Side-chain replacements in a minibinder against a Bacillaceae phycobilisome protein

The target is a phycobilisome protein from Bacillaceae, or possibly one domain of it: MENKYKSVIDEAVVKLYDRYPELDEKYGEAGRKKCYEDNIHHFNYLESAADVGESKVFSDYALWLNSVLVSRGMKSDHLIDNFNCIMESLEETGVEKGEAFKLYLKQAIEAIQSADREEPTSS

The starting minibinder, which serves as the initial baseline, is: SLTYDEIMELAAQMMPLFIKLLKRVKAGKASEKEIEETFRQLDELAEKGEGAFDDLVRRMKRFVRKNQ

This is the structural model for those sequences.
């Protein structure tokens, strides 16, 4: 994993901490390291989705992960903001598959936002 | 109950199994025995997840079957 996406992930983590500077004060170096590790997981799933050409592979991961985070007291905004930081970093770096990754991230955000508005079939 | 790190480690183990199988199914190279063996491995990991992965594993299995 410390290979082709390290630079883009490092930049995404910097962007997230720029938006939420209180994270450094509250969680320190260990929190930043954990944030980096979370983004490694995101990129593993992005690359897997791209490898098979199926955006739903990443969207299902994102929906599942968001439900885990929400059950632990977090808001969906946190994961959405992380994904936005990745998209900005991809825009700036021009990595291979970057256009596919941005599309998958956008579709995952839309899926999370749709799920947050509750399933329409219950109405 | 599972920690967040334990959950993410299990997820990291599931994805390679799923993707490897899906690629072989899309190529027409996966036998039914291979599919069932991978589904068994996913179920074993999901048991360690204490229900946290039940929906994800069900979606993975459905996705594999759609691509046969």
């Amino acid at each position: 994993m410390e290979n082709k996406y390290k630079s883009v992930i490092d930049e995404a983590v910097v962007k997230l901490y720029d938006r939420y500077p209180e994270l450094d004060e509250k969680y320190g170096e260990a929190g930043r390291k954990k944030c980096y590790e979370d983004n490694i997981h995101h990129f593993n799933y992005l690359e897997s989705a791209a490898d098979v050409g199926e955006s739903k592979v990443f969207s299902d991961y994102a929906l599942w992960l968001n439900s885990v985070l929400v059950s632990r007291g977090m808001k969906s905004d946190h994961l959405i903001d992380n994904f936005n930081c990745i998209m900005e970093s991809l825009e700036e770096t021009g990595v291979e598959k970057g256009e596919a990754f941005k599309l998958y991230l956008k579709q995952a955000i839309e899926a999370i936002q749709s799920a947050d508005r509750e399933e329409p079939t219950s109405s | 109950s599972l920690t967040y790190d334990e959950i993410m480690e299990l997820a990291a183990q599931m994805m390679p199994l799923f993707i490897k199988l899906l690629k072989r199914v899309k190529a027409g190279k996966a036998s039914e025995k291979e599919i069932e063996e991978t589904f068994r491995q996913l179920d074993e990991l999901a048991e360690k997840g204490e229900g946290a992965f039940d929906d994800l594993v069900r979606r993975m299995k459905r996705f594999v079957r759609k691509n046969q």

All structures are computed rather than measured, as is every judgement that a replacement strengthens, weakens or preserves binding.

The D5H variant of the binder is predicted to engage the target about as strongly as the baseline does. Asp5, in the binder's first helix, forms a salt bridge with target Lys34, whereas histidine finds no steady partner. Binder Lys23 also stops packing against target Asp51. The charge pair with Lys34 appears dispensable, and the baseline is unchanged.

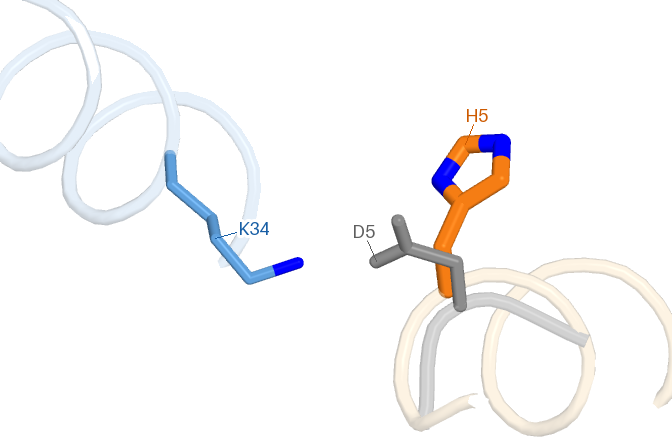
The D5H site, with the old side chain in gray, the new one in orange and target Lys34 in blue. In every panel, a dashed line is a polar contact in that particular model; the text goes by what most predictions agree on, which may be fewer bonds.

For L22K, the computed call is far worse. Leu22 of the binder's first helix rests against target Val52, and with lysine in its place the complex cannot be modelled reliably. A charge may be poorly tolerated in this nonpolar spot, but there are no dependable new contacts to confirm that. Leucine stays.

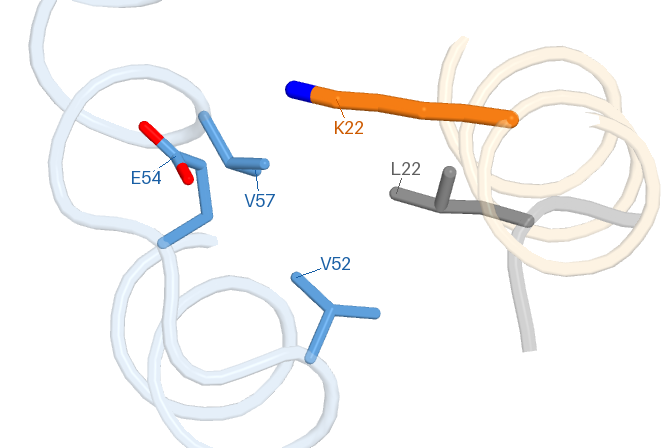
L22K, shown with target Val52, Glu54 and Val57.

Under M8L, predicted binding is essentially unaffected. Met8, in the binder's first helix, lies against target His41, Trp64 and Leu65. Leucine keeps His41 and Leu65 but trades Trp64 for Asp38. Elsewhere, binder Ile7 loses target Val68, and binder Asp5 comes near the like charge of target Asp38. The site seems to accept a shorter, branched side chain without benefiting from it, and methionine is kept.

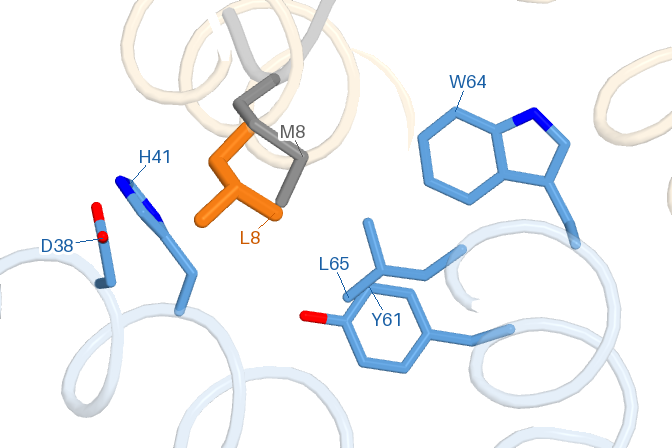
M8L among target Asp38, His41, Tyr61, Trp64 and Leu65.

The K23E design is expected to hold the target about as well as the baseline. Lys23, in the binder's first helix, touches target Asp51 and Val52 and forms a salt bridge with the aspartate. Glutamate retains only the Val52 contact. Since reversing the charge carries no evident cost, the bridge probably contributes little, as is common for ion pairs that compete with water. The replacement is not adopted.

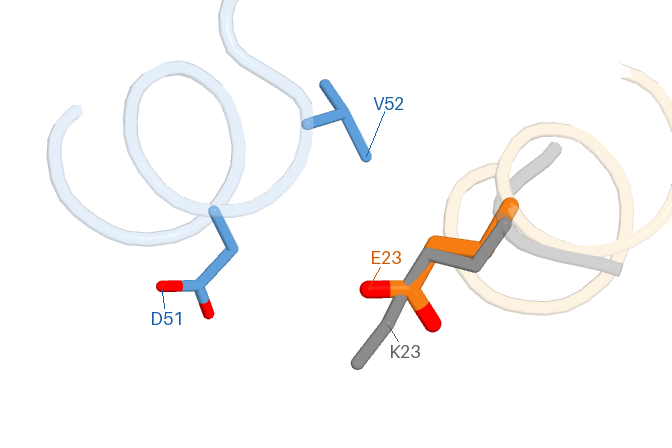
K23E beside target Asp51 and Val52.

For I19V, the prediction is no real difference. Ile19 of the binder's first helix fits against target Ser48 and Val52, while valine, a carbon smaller, only grazes those residues and Asp51. Some loosening of the fit here seems tolerable. The baseline keeps isoleucine.

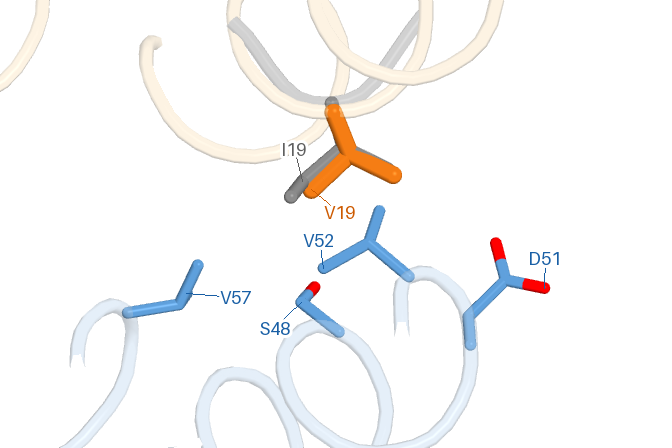
I19V with target Ser48, Asp51, Val52 and Val57.

Under L56N, modelled binding is far worse. Leu56, in the binder's third helix, lies against target Trp64, and so does the asparagine. The likely difference is the chemistry of that contact: an amide gives up favorable interactions with water when buried, and it offers the indole ring less nonpolar surface than leucine does. Leucine is retained.

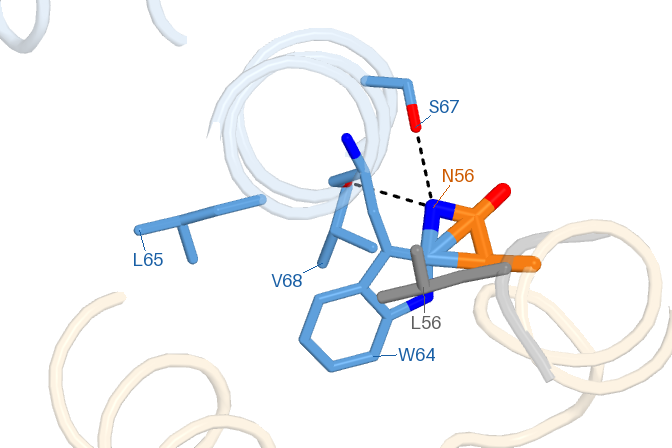
L56N, with the old binder superimposed on the new pose, near target Trp64, Leu65, Ser67 and Val68.

The F53Y variant is predicted to engage the target less strongly than the baseline does. Phe53, also in the binder's third helix, meets target Trp64, and tyrosine preserves the contact. The added hydroxyl makes the side chain longer and more polar, either of which may suit this site poorly, though the contacts alone do not show why. Tyrosine is set aside.

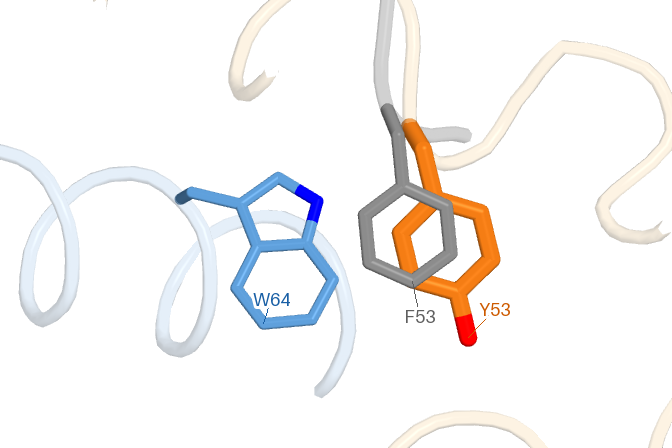
F53Y next to target Trp64.

For K23F, the computed call is no appreciable change. Binder Lys23 gives up its salt bridge to target Asp51 and its packing with Asp51 and Val52, and the phenyl ring makes no lasting contact in return. Together with K23E, this suggests that little depends on this side chain. The baseline stands.

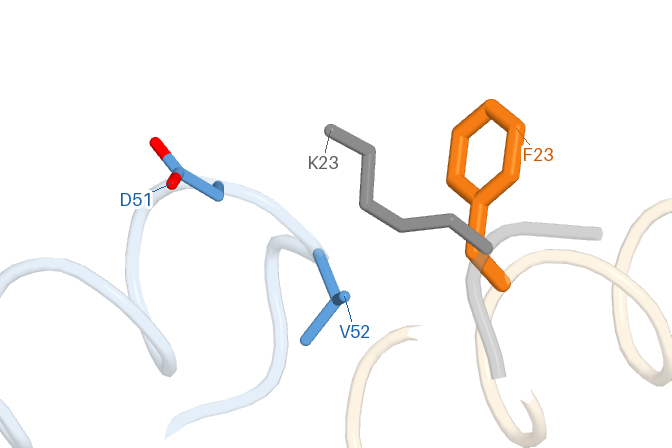
K23F, shown with target Asp51 and Val52.

Under R59V, binding is expected to stay about the same. Arg59, in the binder's third helix, packs against target Asp60 and forms a salt bridge with it, but also lies near the positive charge of target Lys56. Valine still touches Asp60 and has neither electrostatic interaction. The lost attraction and the relieved repulsion may offset each other, or both may be weak. Arginine remains.

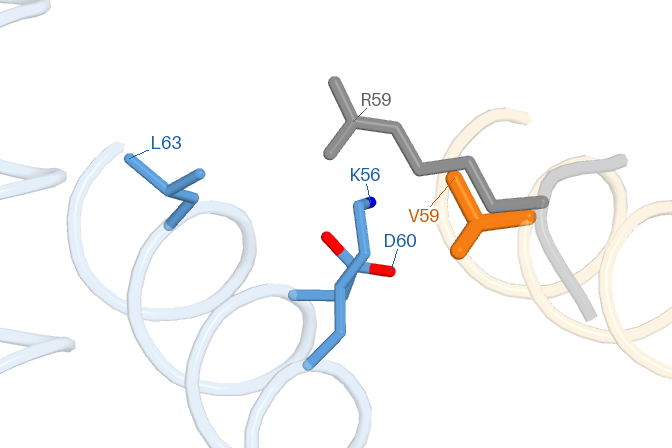
R59V with target Lys56, Asp60 and Leu63.

The F18V design is modelled to bind about as strongly as the baseline. Phe18, in the binder's first helix, reaches target Val57, while valine has no steady contact. Binder Leu22 and Lys23 also lose their packing with target Val52 and Asp51, respectively, and binder Arg59 picks up target Leu63. That the Leu22 contact can lapse harmlessly suggests that L22K suffers more from the lysine itself than from lost packing. Phenylalanine is kept.

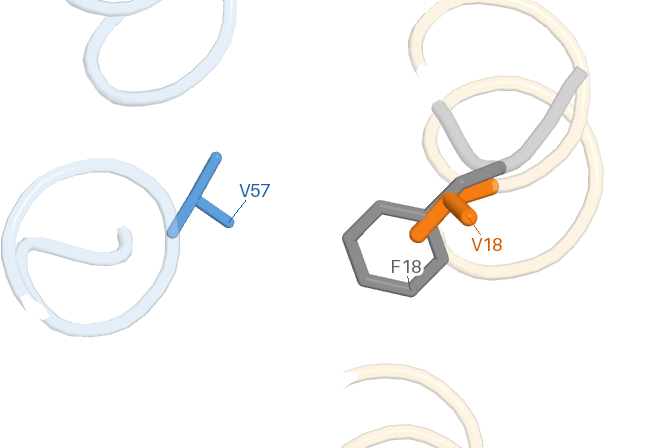
F18V and target Val57.

For D5Q, the predicted verdict is no difference. Glutamine turns the salt bridge between binder Asp5 and target Lys34 into a simple packing contact. A neutral polar side chain apparently serves as well as an acidic one, and the baseline is left as it is.

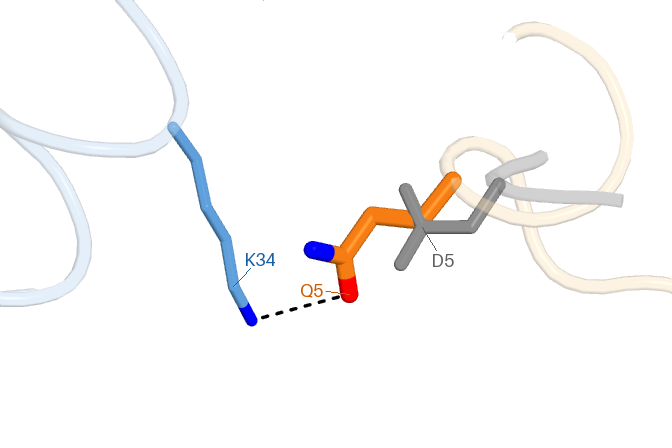
D5Q beside target Lys34.

Under D5Y, computed binding is about level with the baseline. Tyrosine likewise leans on target Lys34 in place of the salt bridge. With histidine, glutamine and tyrosine all matching aspartate, binder position 5 looks permissive in both size and charge. Aspartate stays.

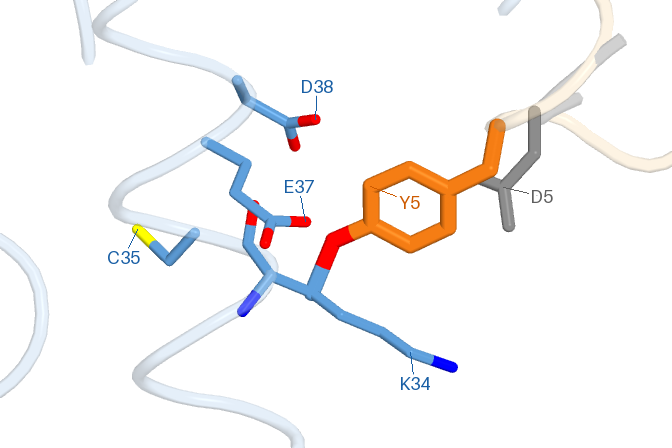
D5Y near target Lys34, Cys35, Glu37 and Asp38.

The M8R variant is predicted to engage the target about as firmly as the baseline does. Arginine at binder position 8 keeps methionine's contact with target His41 but leaves Trp64 and Leu65. It lies instead along target Asp38, forming a salt bridge to the side chain and a hydrogen bond to the backbone. These polar interactions may compensate for the lost nonpolar packing, but the replacement is not carried forward.

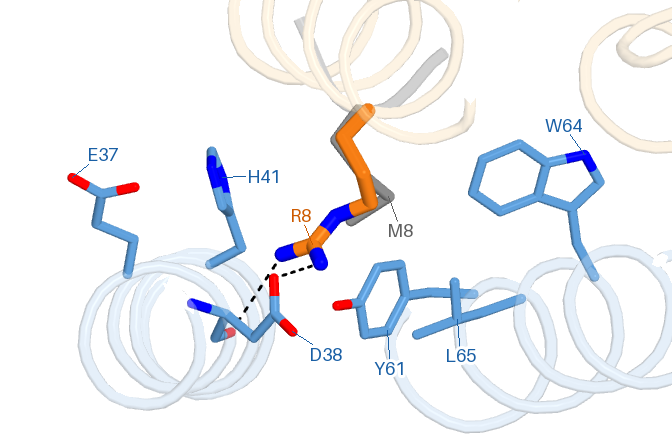
M8R among target Glu37, Asp38, His41, Tyr61, Trp64 and Leu65.

For L2P, the computed call is better. Binder position 2 lies in the loop before the first helix, and its backbone forms a hydrogen bond to target Arg72 with either residue. Elsewhere, binder Arg59 gains target Leu63, while binder Ile7 and Lys23 stop packing with target Val68 and Asp51, respectively. The same shifts accompany F18V without benefit, so they do not readily explain the gain. Proline restricts backbone rotation and may steady the loop in a suitable shape. This design becomes the baseline.

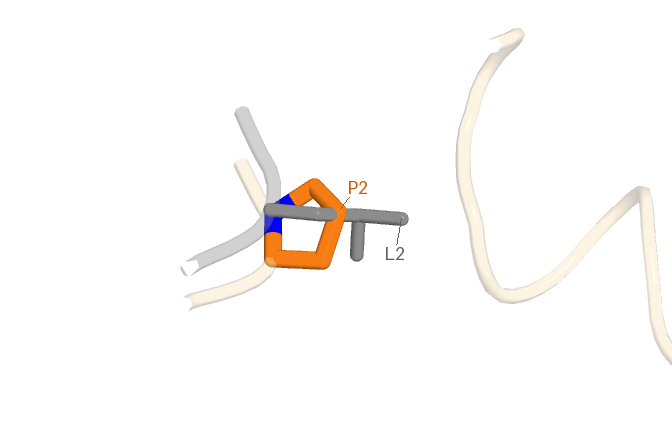
The L2P site, with no target residue near enough to be drawn.

Under M15L, predicted binding improves on the new baseline. Met15, in the binder's first helix, sits against target Tyr45 and Ser48, and leucine keeps both while adding Asn44. Binder Met60 now meets Tyr45 as well, binder Tyr4 regains the hydrogen bond to target Asp38 seen in the starting design, and binder Met8 loses target Trp64. Leucine is branched and less flexible than methionine, so it may fit this helical surface more snugly and lose less freedom in doing so. It joins Pro2 in the baseline.

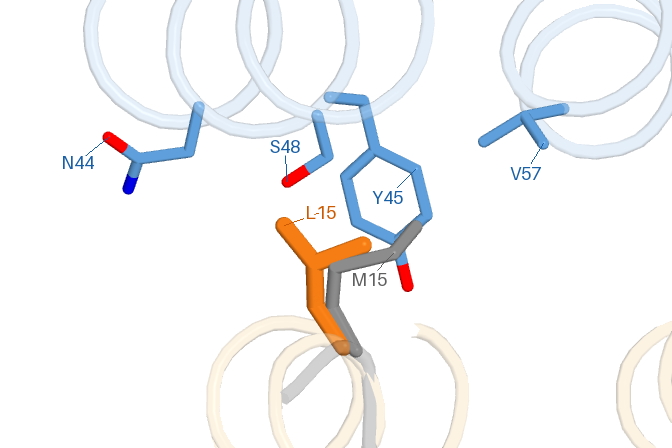
M15L with target Asn44, Tyr45, Ser48 and Val57.

The F53L design is expected to engage the target more strongly than the baseline does. Leucine at binder position 53 lies against target Trp64 as phenylalanine does, and binder Met8 recovers its own contact with that residue. A smaller nonpolar side chain may let the binder's first and third helices settle more closely around the indole, a reading that also fits the poorer result with tyrosine. The replacement is carried forward.

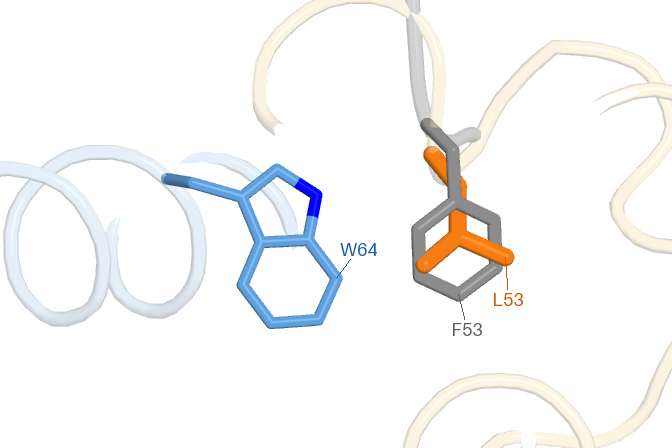
F53L beside target Trp64.

For F63L, the modelled call is no difference. In the current baseline, Phe63 of the binder's third helix touches target Glu54 and Lys56, and leucine holds both and adds Val57. Binder Ile19 also reaches Val57, and binder Arg59 no longer sits near the like charge of Lys56. These shifts look favorable but bring no predicted gain, a reminder that added contacts need not improve a design. Phenylalanine stays.

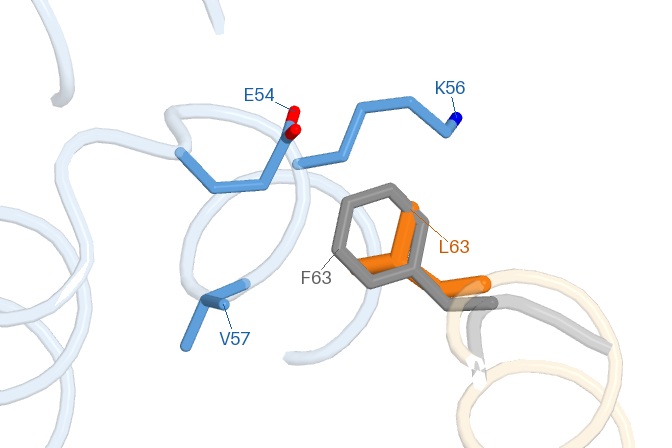
F63L near target Glu54, Lys56 and Val57.

Under M60V, predicted binding is largely unaffected. Met60, in the binder's third helix, rests on target Tyr45, whereas the shorter valine makes no consistent contact. Binder Ile19 and Lys26 gain packing with target Val57 and Glu54, respectively. Either the methionine contact is minor or these gains make up for it. The baseline keeps methionine.

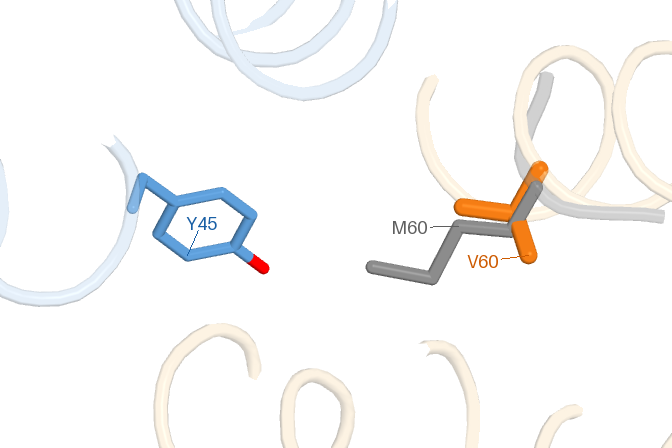
M60V and target Tyr45.

The L53W variant is predicted to engage the target far less strongly than the baseline does. Tryptophan at binder position 53 still meets target Trp64, but binder Met8 loses that residue and binder Tyr4 loses target Arg72, although binder Ile7 regains target Val68. The bulky ring plausibly crowds the site and disturbs the seating of the first helix. This agrees with the other replacements here, in which leucine outranks phenylalanine and phenylalanine outranks tyrosine. Leucine is retained.

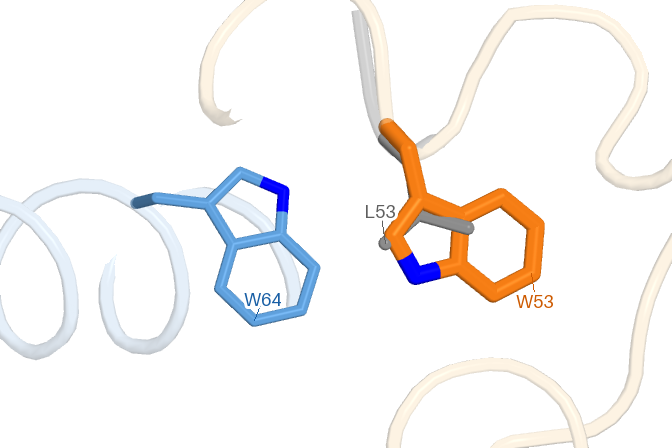
L53W next to target Trp64.

The best design overall combines L2P, M15L and F53L. It is predicted to bind far better than the starting minibinder, and its interface is modelled with confidence. Its sequence is: SPTYDEIMELAAQMLPLFIKLLKRVKAGKASEKEIEETFRQLDELAEKGEGALDDLVRRMKRFVRKNQ

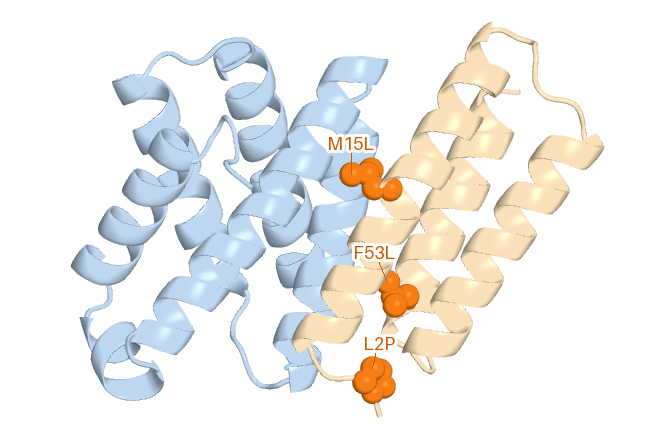
The whole final complex, with the target in pale blue, the binder in pale orange and the side chains that differ from the start as orange spheres.

The predictions favor a binder that surrounds target Trp64 with nonpolar side chains of moderate size. Leucine is the best of the residues tried at binder positions 53 and 56, with binder Ile7, Met8 and Ala11 also lying against that tryptophan. Leucine is preferred to methionine at binder position 15, facing target Asn44, Tyr45 and Ser48, and proline to leucine at position 2, where the backbone meets target Arg72. Binder Tyr4 spans target Asp38, Leu65, Val68, Leu69 and Arg72, and the backbones of binder Ala11 and Ala52 form hydrogen bonds to target Tyr45 and Trp64, respectively, but no replacement tests those positions.

Binder positions 5, 8, 18, 19, 23, 59, 60 and 63 tolerate the replacements tried one at a time, and the salt bridges to target Lys34, Asp51 and Asp60 can each be given up with little change in predicted binding. What the predictions disfavor is an aromatic ring at binder position 53, especially tryptophan, a polar asparagine at position 56 and a charged lysine at position 22. Against this target, they reward well-fitted nonpolar packing more than bulk or charge pairing.